# Side-chain choices in a minibinder against a RelE/ParE family toxin

The target is a type II toxin-antitoxin system RelE/ParE family toxin from Desulfuromonadia: MASKYKNIRQTPTFIAAFSELRTHLREKSPVAYLALPSAMTTILDVIEKHPRAWPVKRKMLGGNQHEFHLAIVDLAYRRIHVRYYVDEDGICYLLTAWIDGQDEPNYIIQNH

The starting minibinder has 63 residues: LAGLSPEELELLKVDAWFFALDNPDLELERPDPDGDGGFSWRSIRTNPAFRERVVRYYLEAQQ

Modelled complex:
């Protein structure tokens, strides 16, 4: 039985950004922290079944235009944002995450 | 420990979940040997026995 999202990958920038987000919420907004597992499950379940369902915003990186999807769901009284892209084989790469009221964290696409 | 409020207990459970997410080799049956970066969140969410082992392991690691 599958125990993973087989078509979803974490990037180093997502790991760092999500870790910072969790630490921030645990300290400053415990209600949002407690809701975070359910919010992420909602985002990832949709990505797994329908990789391109979340809205696209194009962004230039390194001189090339990329399709970047932005998943947004409620997180208690805030919204969590997750940016990802889908490669040619349908693999989804999580790039970063933040809550409303923050600027999107800087990130670098790693060896894709 | 025994004096934890219900809110503190819920925080501990979520802390343990994220600890397991950060340490994918804690999956007792088999770590992911491919190292392909697959996101393991589903097993924590869908497997109560694994979730219970993660909470227990997290508490032991705290002392």
């Amino acid at each position: 039985m599958a125990s993973k999202y087989k078509n979803i990958r974490q990037t180093p920038t997502f790991i760092a950004a999500f870790s910072e987000l969790r630490t921030h919420l645990r300290e400053k907004s415990p209600v949002a922290y407690l809701a975070l597992p359910s919010a992420m499950t909602t985002i990832l379940d949709v990505i797994e079944k329908h990789p391109r369902a979340w809205p696209v915003k194009r962004k230039m990186l390194g001189g090339n235009q990329h399709e970047f999807h932005l998943a947004i769901v409620d997180l208690a009284y805030r919204r969590i944002h997750v940016r990802y892209y889908v490669d040619e084989d349908g693999i989804c790469y999580l790039l970063t995450a933040w809550i409303d009221g923050q600027d999107e964290p800087n990130y670098i696409i790693q060896n894709h | 420990l025994a004096g934890l409020s219900p809110e503190e207990l819920e925080l501990l459970k979520v802390d343990a979940w994220f600890f397991a997410l950060d340490n994918p080799d804690l999956e007792l049956e088999r770590p992911d040997p491919d190292g392909d970066g697959g996101f393991s969140w589903r097993s924590i969410r869908t497997n109560p026995a694994f979730r219970e082992r993660v909470v227990r392991y997290y508490l032991e690691a705290q002392q």

The site centres on a hydrophobic, helical patch formed by target Phe18, Tyr33, Leu34, Leu36 and Pro37, bordered by target Arg22 and Arg26. The binder's first helix covers this patch, while a loop and its second helix lie near the target's N-terminus.

All structures here come from modelling, and every effect on binding is predicted from them rather than measured. Each mutant is made from, and compared with, the best design so far, called the reference. Substitutions are always in the binder, and target residues are marked as such.

## The first helix and the hydrophobic patch

Problem: How do Glu10 to Asp and Leu11 to Arg, early in the first helix, fare?

Solution: The pair is predicted to be neutral, and the reference stays. Leu11 rests on target Tyr33 and Leu34, whereas Arg11 lies against the similarly charged target Arg26. Asp10 makes fuller contact with target Leu34 than Glu10 does, which may compensate.

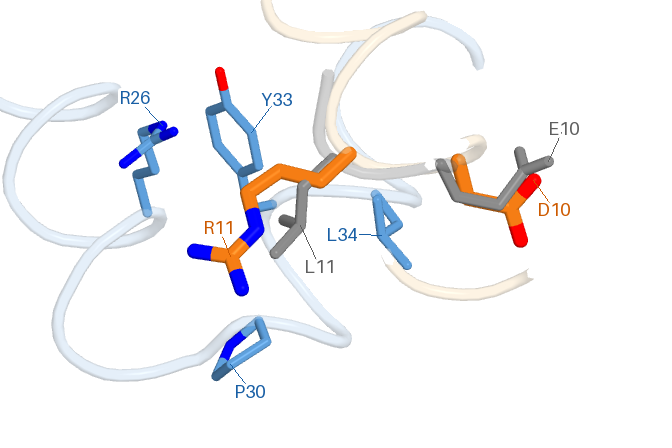
Glu10 to Asp and Leu11 to Arg, with old side chains gray, new ones orange, and target Arg26, Tyr33 and Leu34 blue. The close-ups each come from a single predicted structure, whose polar contacts are dashed; the description keeps to bonds found in a majority of the models.

Problem: What about Glu10 to Ala with Leu11 to Glu?

Solution: This mutant ranks lower and cannot be placed reliably on the target. Glu10 only grazes target Leu34, so the likelier cost is putting a carboxylate where Leu11 covers target Tyr33 and Leu34.

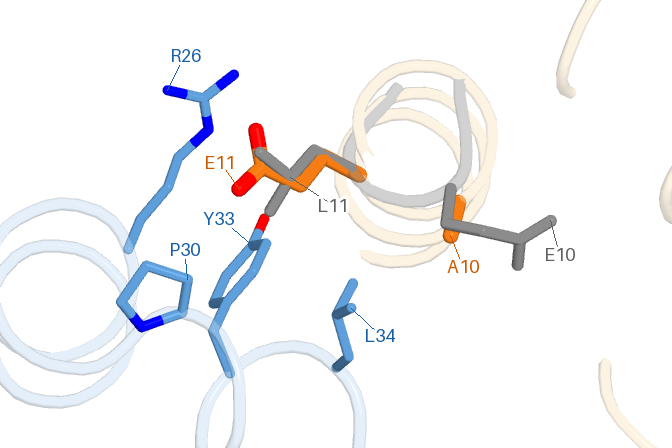
Glu10 to Ala and Leu11 to Glu, with target Arg26, Tyr33 and Leu34.

Problem: What follows from lengthening two first-helix side chains, Val14 to Leu and Asp22 to Glu?

Solution: The result is a poorer predicted binder with an uncertain pose. In the reference, Val14 fits against target Tyr33, Leu34 and Pro37, and Asp22 forms a salt bridge with target Arg22. Both substitutions conserve chemistry, suggesting a problem of size, but this pair cannot show where.

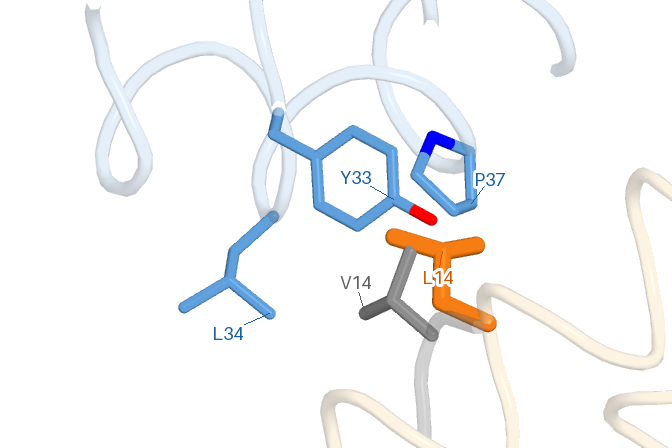
Val14 to Leu beside target Tyr33, Leu34 and Pro37.

Problem: How does Trp17 to Phe in the first helix fare with Leu26 to Pro in the following loop?

Solution: The mutant ranks far higher and becomes the reference. Phe17 keeps tryptophan's contact with target Pro37, and neither residue at 26 touches the target consistently. The binder shifts, bringing Ile44 onto target Pro37 and giving Trp41 a backbone hydrogen bond to target Thr41. A smaller ring may seat better, or proline may stiffen the loop; their effects are not separated.

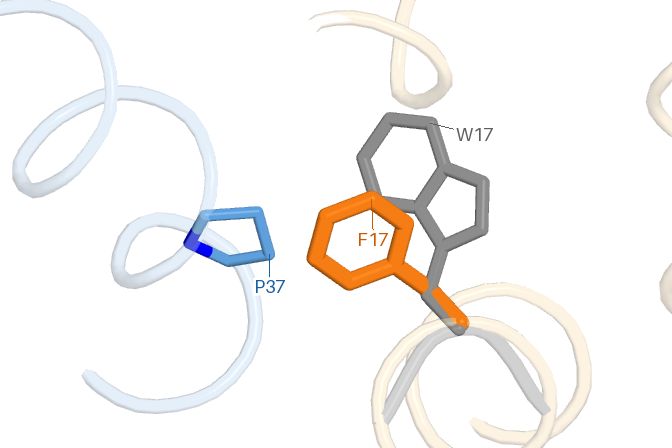
Trp17 to Phe beside target Pro37.

Problem: What do Leu11 to Phe and Val14 to Leu do together?

Solution: They are predicted to be deleterious. Both positions keep their partners, and Phe11 also reaches target Arg26 and Pro30. However, the binder moves, and Phe17 loses target Pro37 as Trp41 gains it. Extra bulk may add local contact while unseating the helix.

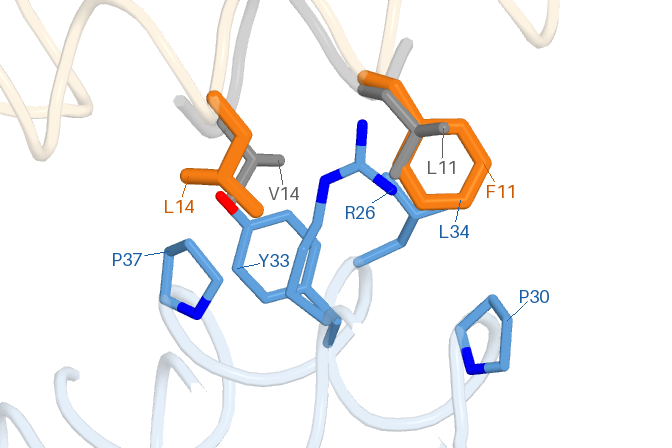
Leu11 to Phe and Val14 to Leu, with target Arg26, Pro30, Tyr33, Leu34 and Pro37.

## The second helix and its first-helix partners

Problem: How does Phe17 to His fare alongside Trp41 to Phe in the second helix?

Solution: The mutant ranks far lower. The more polar His17 loses steady contact with target Pro37. Trp41 lies against target Tyr5, Phe18, Met40 and Leu44, but in the shifted pose Phe41 merely brushes target Pro37 and Thr41. Both probably bury less hydrophobic surface.

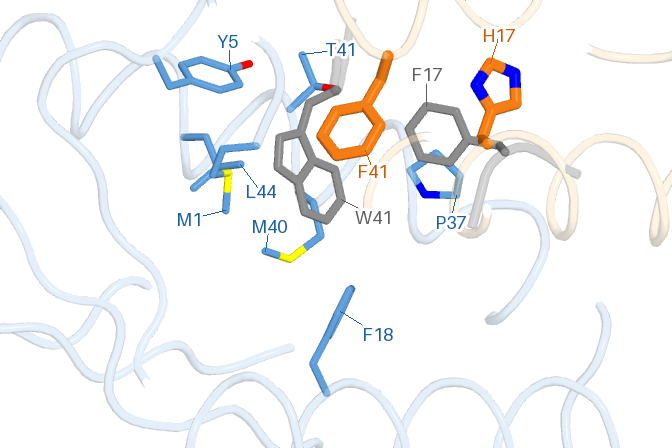
Phe17 to His and Trp41 to Phe, with target Tyr5, Phe18, Pro37, Met40, Thr41 and Leu44.

Problem: What happens with Phe17 to Leu and Asp22 to Leu?

Solution: This is a far poorer predicted binder. Leu17 still meets target Pro37, but Leu22 cannot form the salt bridge to target Arg22. The pose changes, taking Trp41 off target Tyr5 and Phe18. The missing charge is a plausible cause, though the missing ring may also matter.

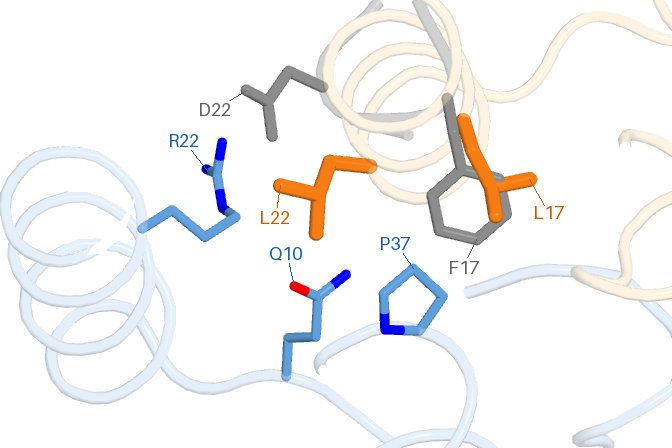
Phe17 to Leu and Asp22 to Leu, with target Gln10, Arg22 and Pro37.

Problem: Where does a mutant with Leu11 to Met and Trp41 to Leu rank?

Solution: It ranks lower. Met11 keeps target Tyr33 but trades target Leu34 for Arg26. Leu41 touches only target Pro37, and as the binder shifts, Arg42 loses a salt bridge to target Asp45. Leucine may be too small to replace the broad indole ring.

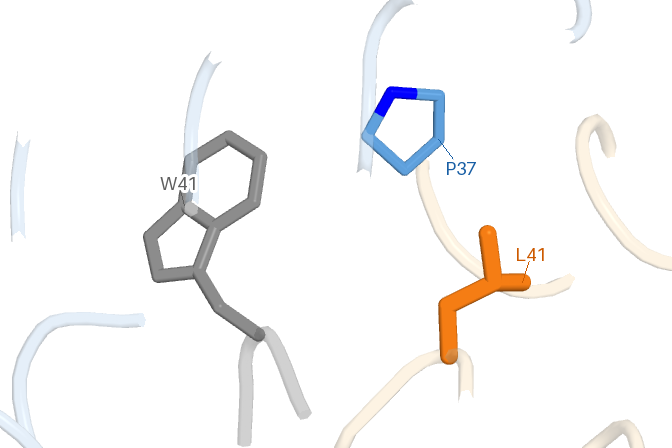
Trp41 to Leu near target Pro37, with the old binder laid onto the new pose.

Problem: What is the effect of Ser43 to Arg alone, in the second helix?

Solution: It is predicted to be beneficial and is carried forward. Neither side chain has a steady target partner, so direct contacts do not explain the gain. The binder repositions: Glu29 hydrogen-bonds to target Ser3, and Trp41 leaves target Tyr5, Phe18 and Met40 for target Pro37 and Ser38.

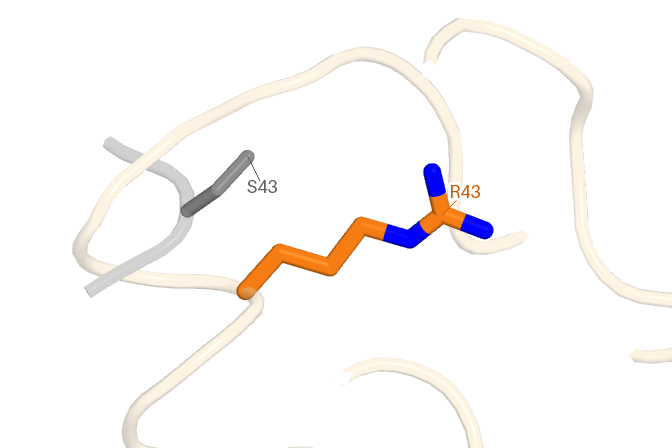
Ser43 to Arg, with no target residue close enough to draw.

## The first helix and the target's arginines

Problem: How do Asp15 to Ser and Phe17 to Tyr, midway along the first helix, fare?

Solution: They rank far lower, with no dependable pose. Asp15 forms a salt bridge with target Arg26 and a hydrogen bond to target Tyr33, a double role that neutral serine cannot fill. Tyrosine's hydroxyl may also be awkward near target Pro37.

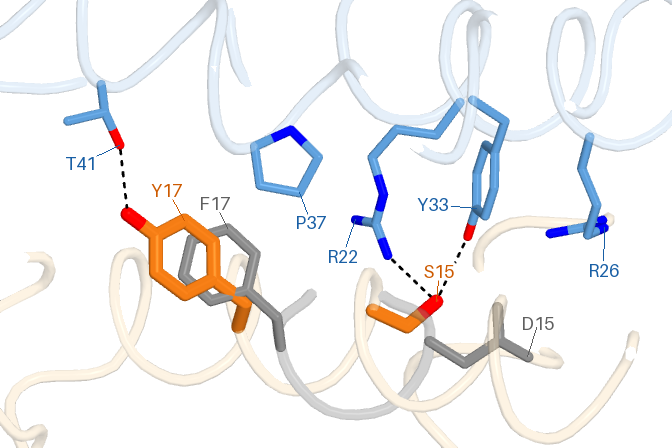
Asp15 to Ser and Phe17 to Tyr, with target Arg26, Tyr33 and Pro37.

Problem: What comes of Phe18 to Leu in the first helix with Ser40 to Trp in the loop?

Solution: The pair is predicted to be strongly deleterious. Binder Phe18 nestles among target Phe18, Arg22, Tyr33, Leu36 and Pro37, and leucine misses the last two. Trp40 leans on target Lys4, which serine only grazes. An underfilled hydrophobic patch is the likely cost, although Trp40 could contribute.

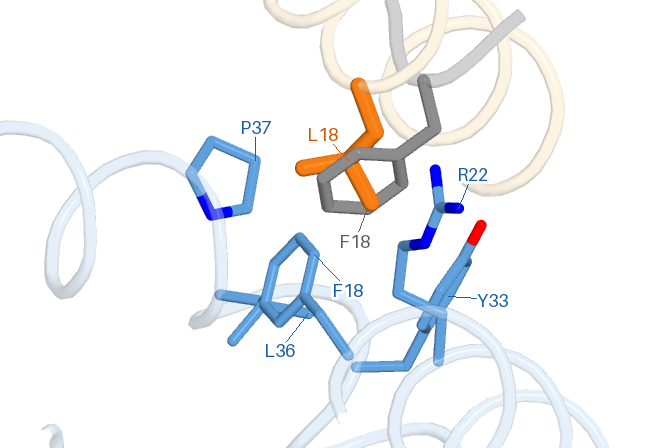
Phe18 to Leu among target Phe18, Arg22, Tyr33, Leu36 and Pro37.

Problem: How does Asp15 to Ala fare with the loop substitution Glu29 to Gln?

Solution: The mutant is a far poorer predicted binder, and its placement is unresolved. Alanine cannot replace Asp15's polar links to target Arg26 and Tyr33. Glutamine could in principle keep Glu29's hydrogen bond to target Ser3, so suspicion falls mainly on position 15.

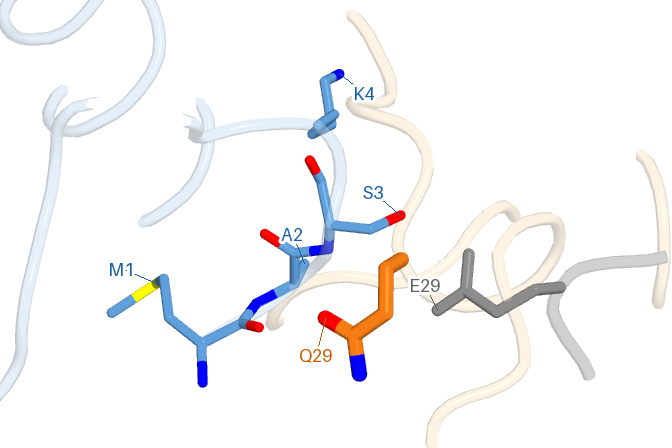
Glu29 to Gln near target Met1, Ala2, Ser3 and Lys4, with the mutant laid onto the reference pose.

Problem: What do Asp15 to Glu and Phe18 to Glu do?

Solution: Together they rank far lower, leaving no trustworthy pose. Glu15 keeps the charge that pairs with target Arg26 but changes its reach. Glu18 puts a carboxylate where a ring covers the hydrophobic patch, and burying that charge is probably costly.

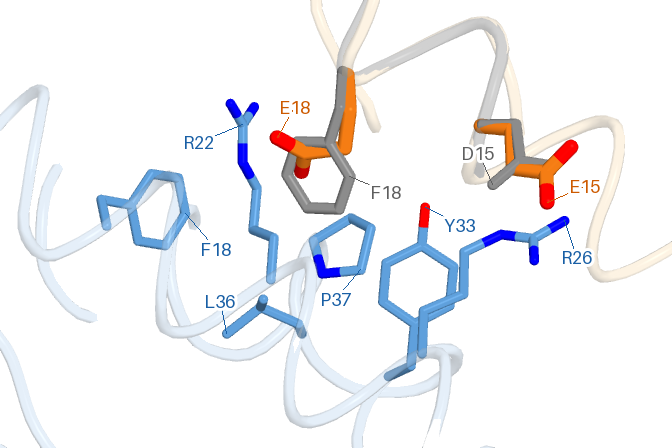
Asp15 to Glu and Phe18 to Glu laid onto the reference pose, with target Phe18, Arg22, Arg26 and Tyr33.

Problem: What about Asp22 to Glu with Arg51 to Ala in the third helix?

Solution: This is a better predicted binder, and both substitutions enter the reference. Glu22 keeps the salt bridge to target Arg22, while position 51 has no steady partner before or after. Leu21 gains a backbone hydrogen bond with target Ala2 and contact with target Tyr5, and binder Phe18 trades target Tyr33 for Met40. The longer acid may permit this adjustment, though Ala51 could share the credit. The result also points to Leu14 as the liability in the earlier Glu22 mutant.

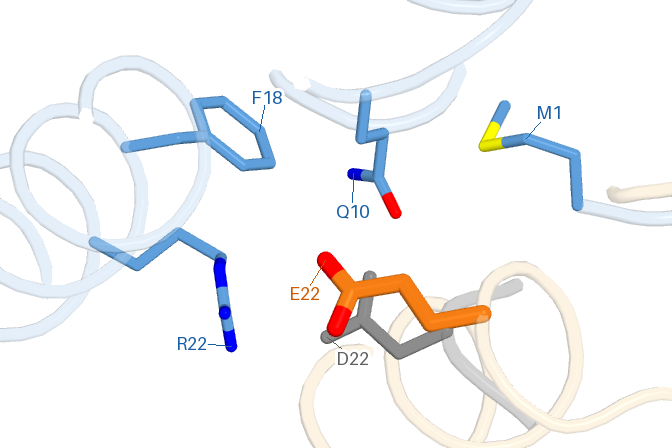
Asp22 to Glu near target Gln10, Phe18 and Arg22, with the old binder laid onto the new pose.

Problem: Where do Leu12 to Gln and Val14 to Met leave the design?

Solution: It ranks far lower. Gln12 gives up only a glancing contact with target Arg26. Met14 keeps valine's partners, but the binder shifts and Leu21 loses target Ala2 and Tyr5. As with leucine, a longer side chain at 14 may displace the helix.

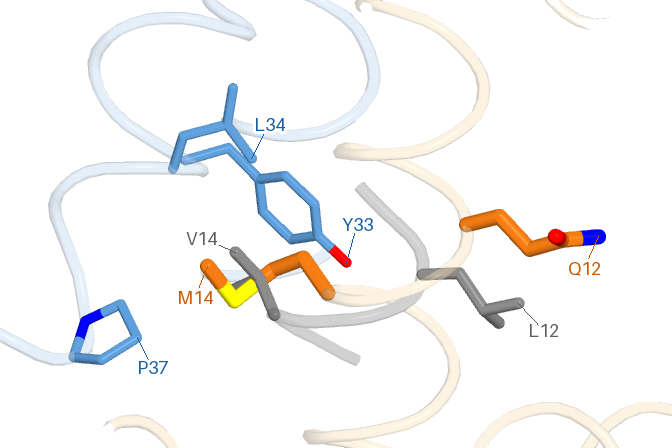
Leu12 to Gln and Val14 to Met, with target Tyr33, Leu34 and Pro37.

## The loop and the polar rim

Problem: How do the loop substitutions Phe39 to Ile and Ser40 to Gln fare?

Solution: They are predicted to be neutral and are not kept. Phe39's backbone hydrogen bond to target Lys4 gives way to Ile39 contact with target Ala2, perhaps an even exchange. Position 40 skims target Lys4 either way.

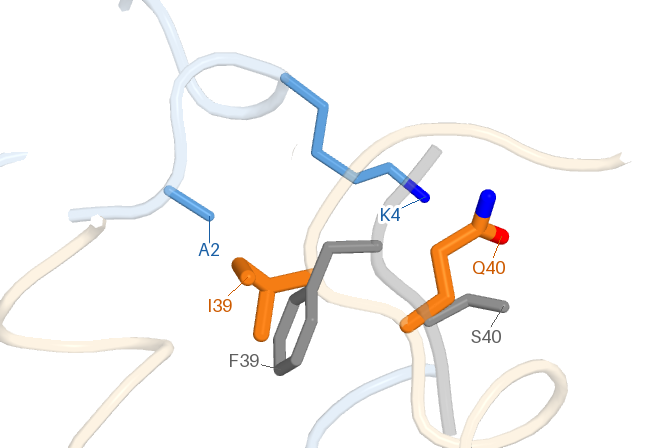
Phe39 to Ile and Ser40 to Gln beside target Ala2 and Lys4.

Problem: What does Phe39 to Ile do alone?

Solution: The rank is essentially unchanged, and the reference stays. Ile39 only brushes target Lys4, suggesting that neither the ring nor the hydrogen bond contributes much in this pose.

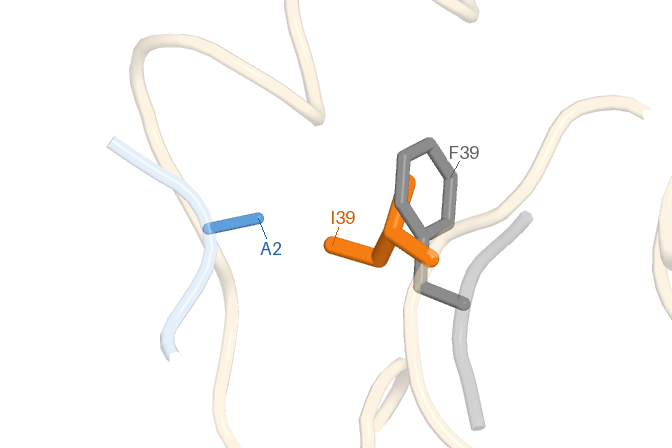
Phe39 to Ile near target Ala2.

Problem: What follows from Asp15 to Tyr and Glu22 to Ser in the first helix?

Solution: The predicted effect is strongly deleterious, and no reliable pose emerges. The acids that pair with target Arg26 and Arg22 are both gone, probably leaving this positive rim without complementary charge.

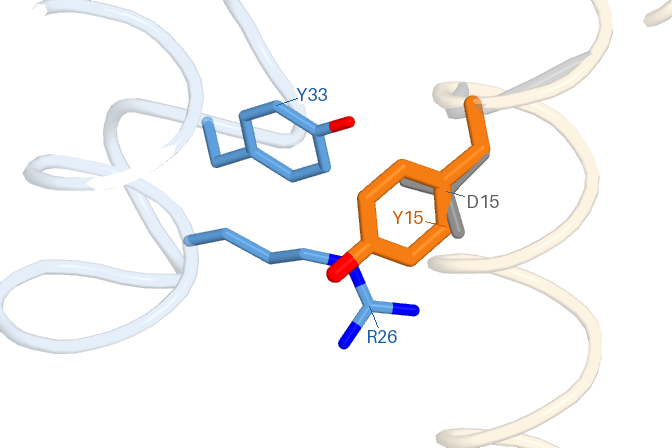
Asp15 to Tyr near target Arg26 and Tyr33, with the mutant laid onto the reference pose.

Problem: How does Leu12 to Met fare with Glu29 to Gln?

Solution: The mutant ranks about level with the reference and is not kept. Position 12 still grazes target Arg26. Gln29 loses the hydrogen bonds to target Ser3, while Leu21 gains contact with target Met1. Those bonds appear dispensable, supporting Ala15 as the main cost in the earlier Gln29 mutant.

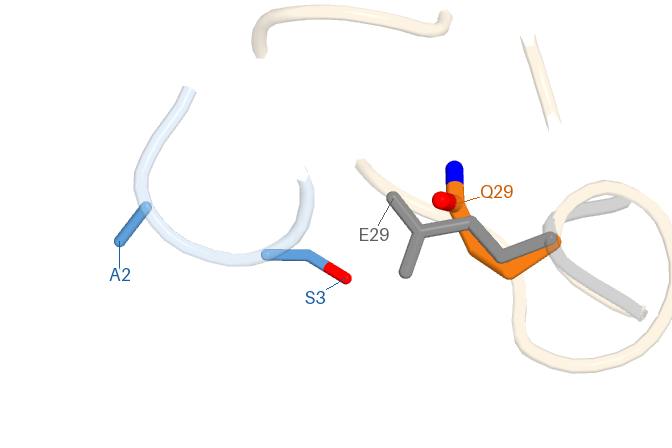
Glu29 to Gln beside target Ala2 and Ser3.

## The whole interface

The best design carries Trp17 to Phe, Asp22 to Glu, Leu26 to Pro, Ser43 to Arg and Arg51 to Ala. It ranks far higher than the start, and its interface is modelled with confidence.

Its sequence is: LAGLSPEELELLKVDAFFFALENPDPELERPDPDGDGGFSWRRIRTNPAFAERVVRYYLEAQQ

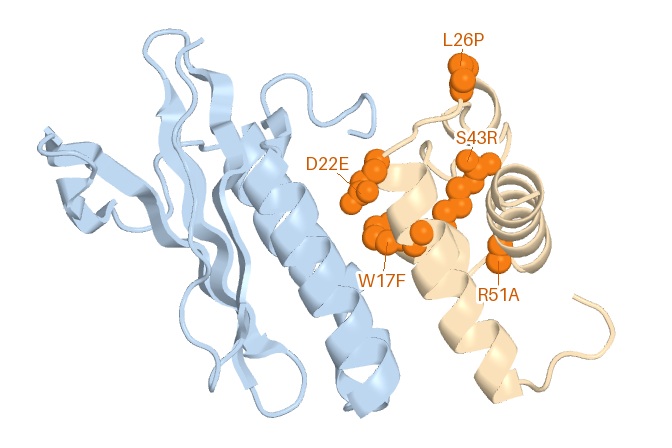
The final complex, with the target pale blue, the binder pale orange and side chains that differ from the start as orange spheres.

Most substitutions come in pairs, so individual preferences are inferences. The predictions favor a closely fitted hydrophobic face on the first helix: Leu11 and a compact Val14 against target Tyr33 and Leu34, Phe17 on target Pro37, and binder Phe18 filling the patch. They also favor flanking acids, Asp15 for target Arg26 and Tyr33, and Glu22 for target Arg22.

Beyond that helix, the favored design has a broad Trp41 against target Pro37 and Ser38, with Pro26, Arg43 and Ala51 making no steady contact. Positions 29, 39 and 40 appear more tolerant. The predictions argue against enlarging Val14, removing either flanking acid, shrinking Trp41, or replacing the phenylalanines at 17 and 18 with polar or aliphatic side chains.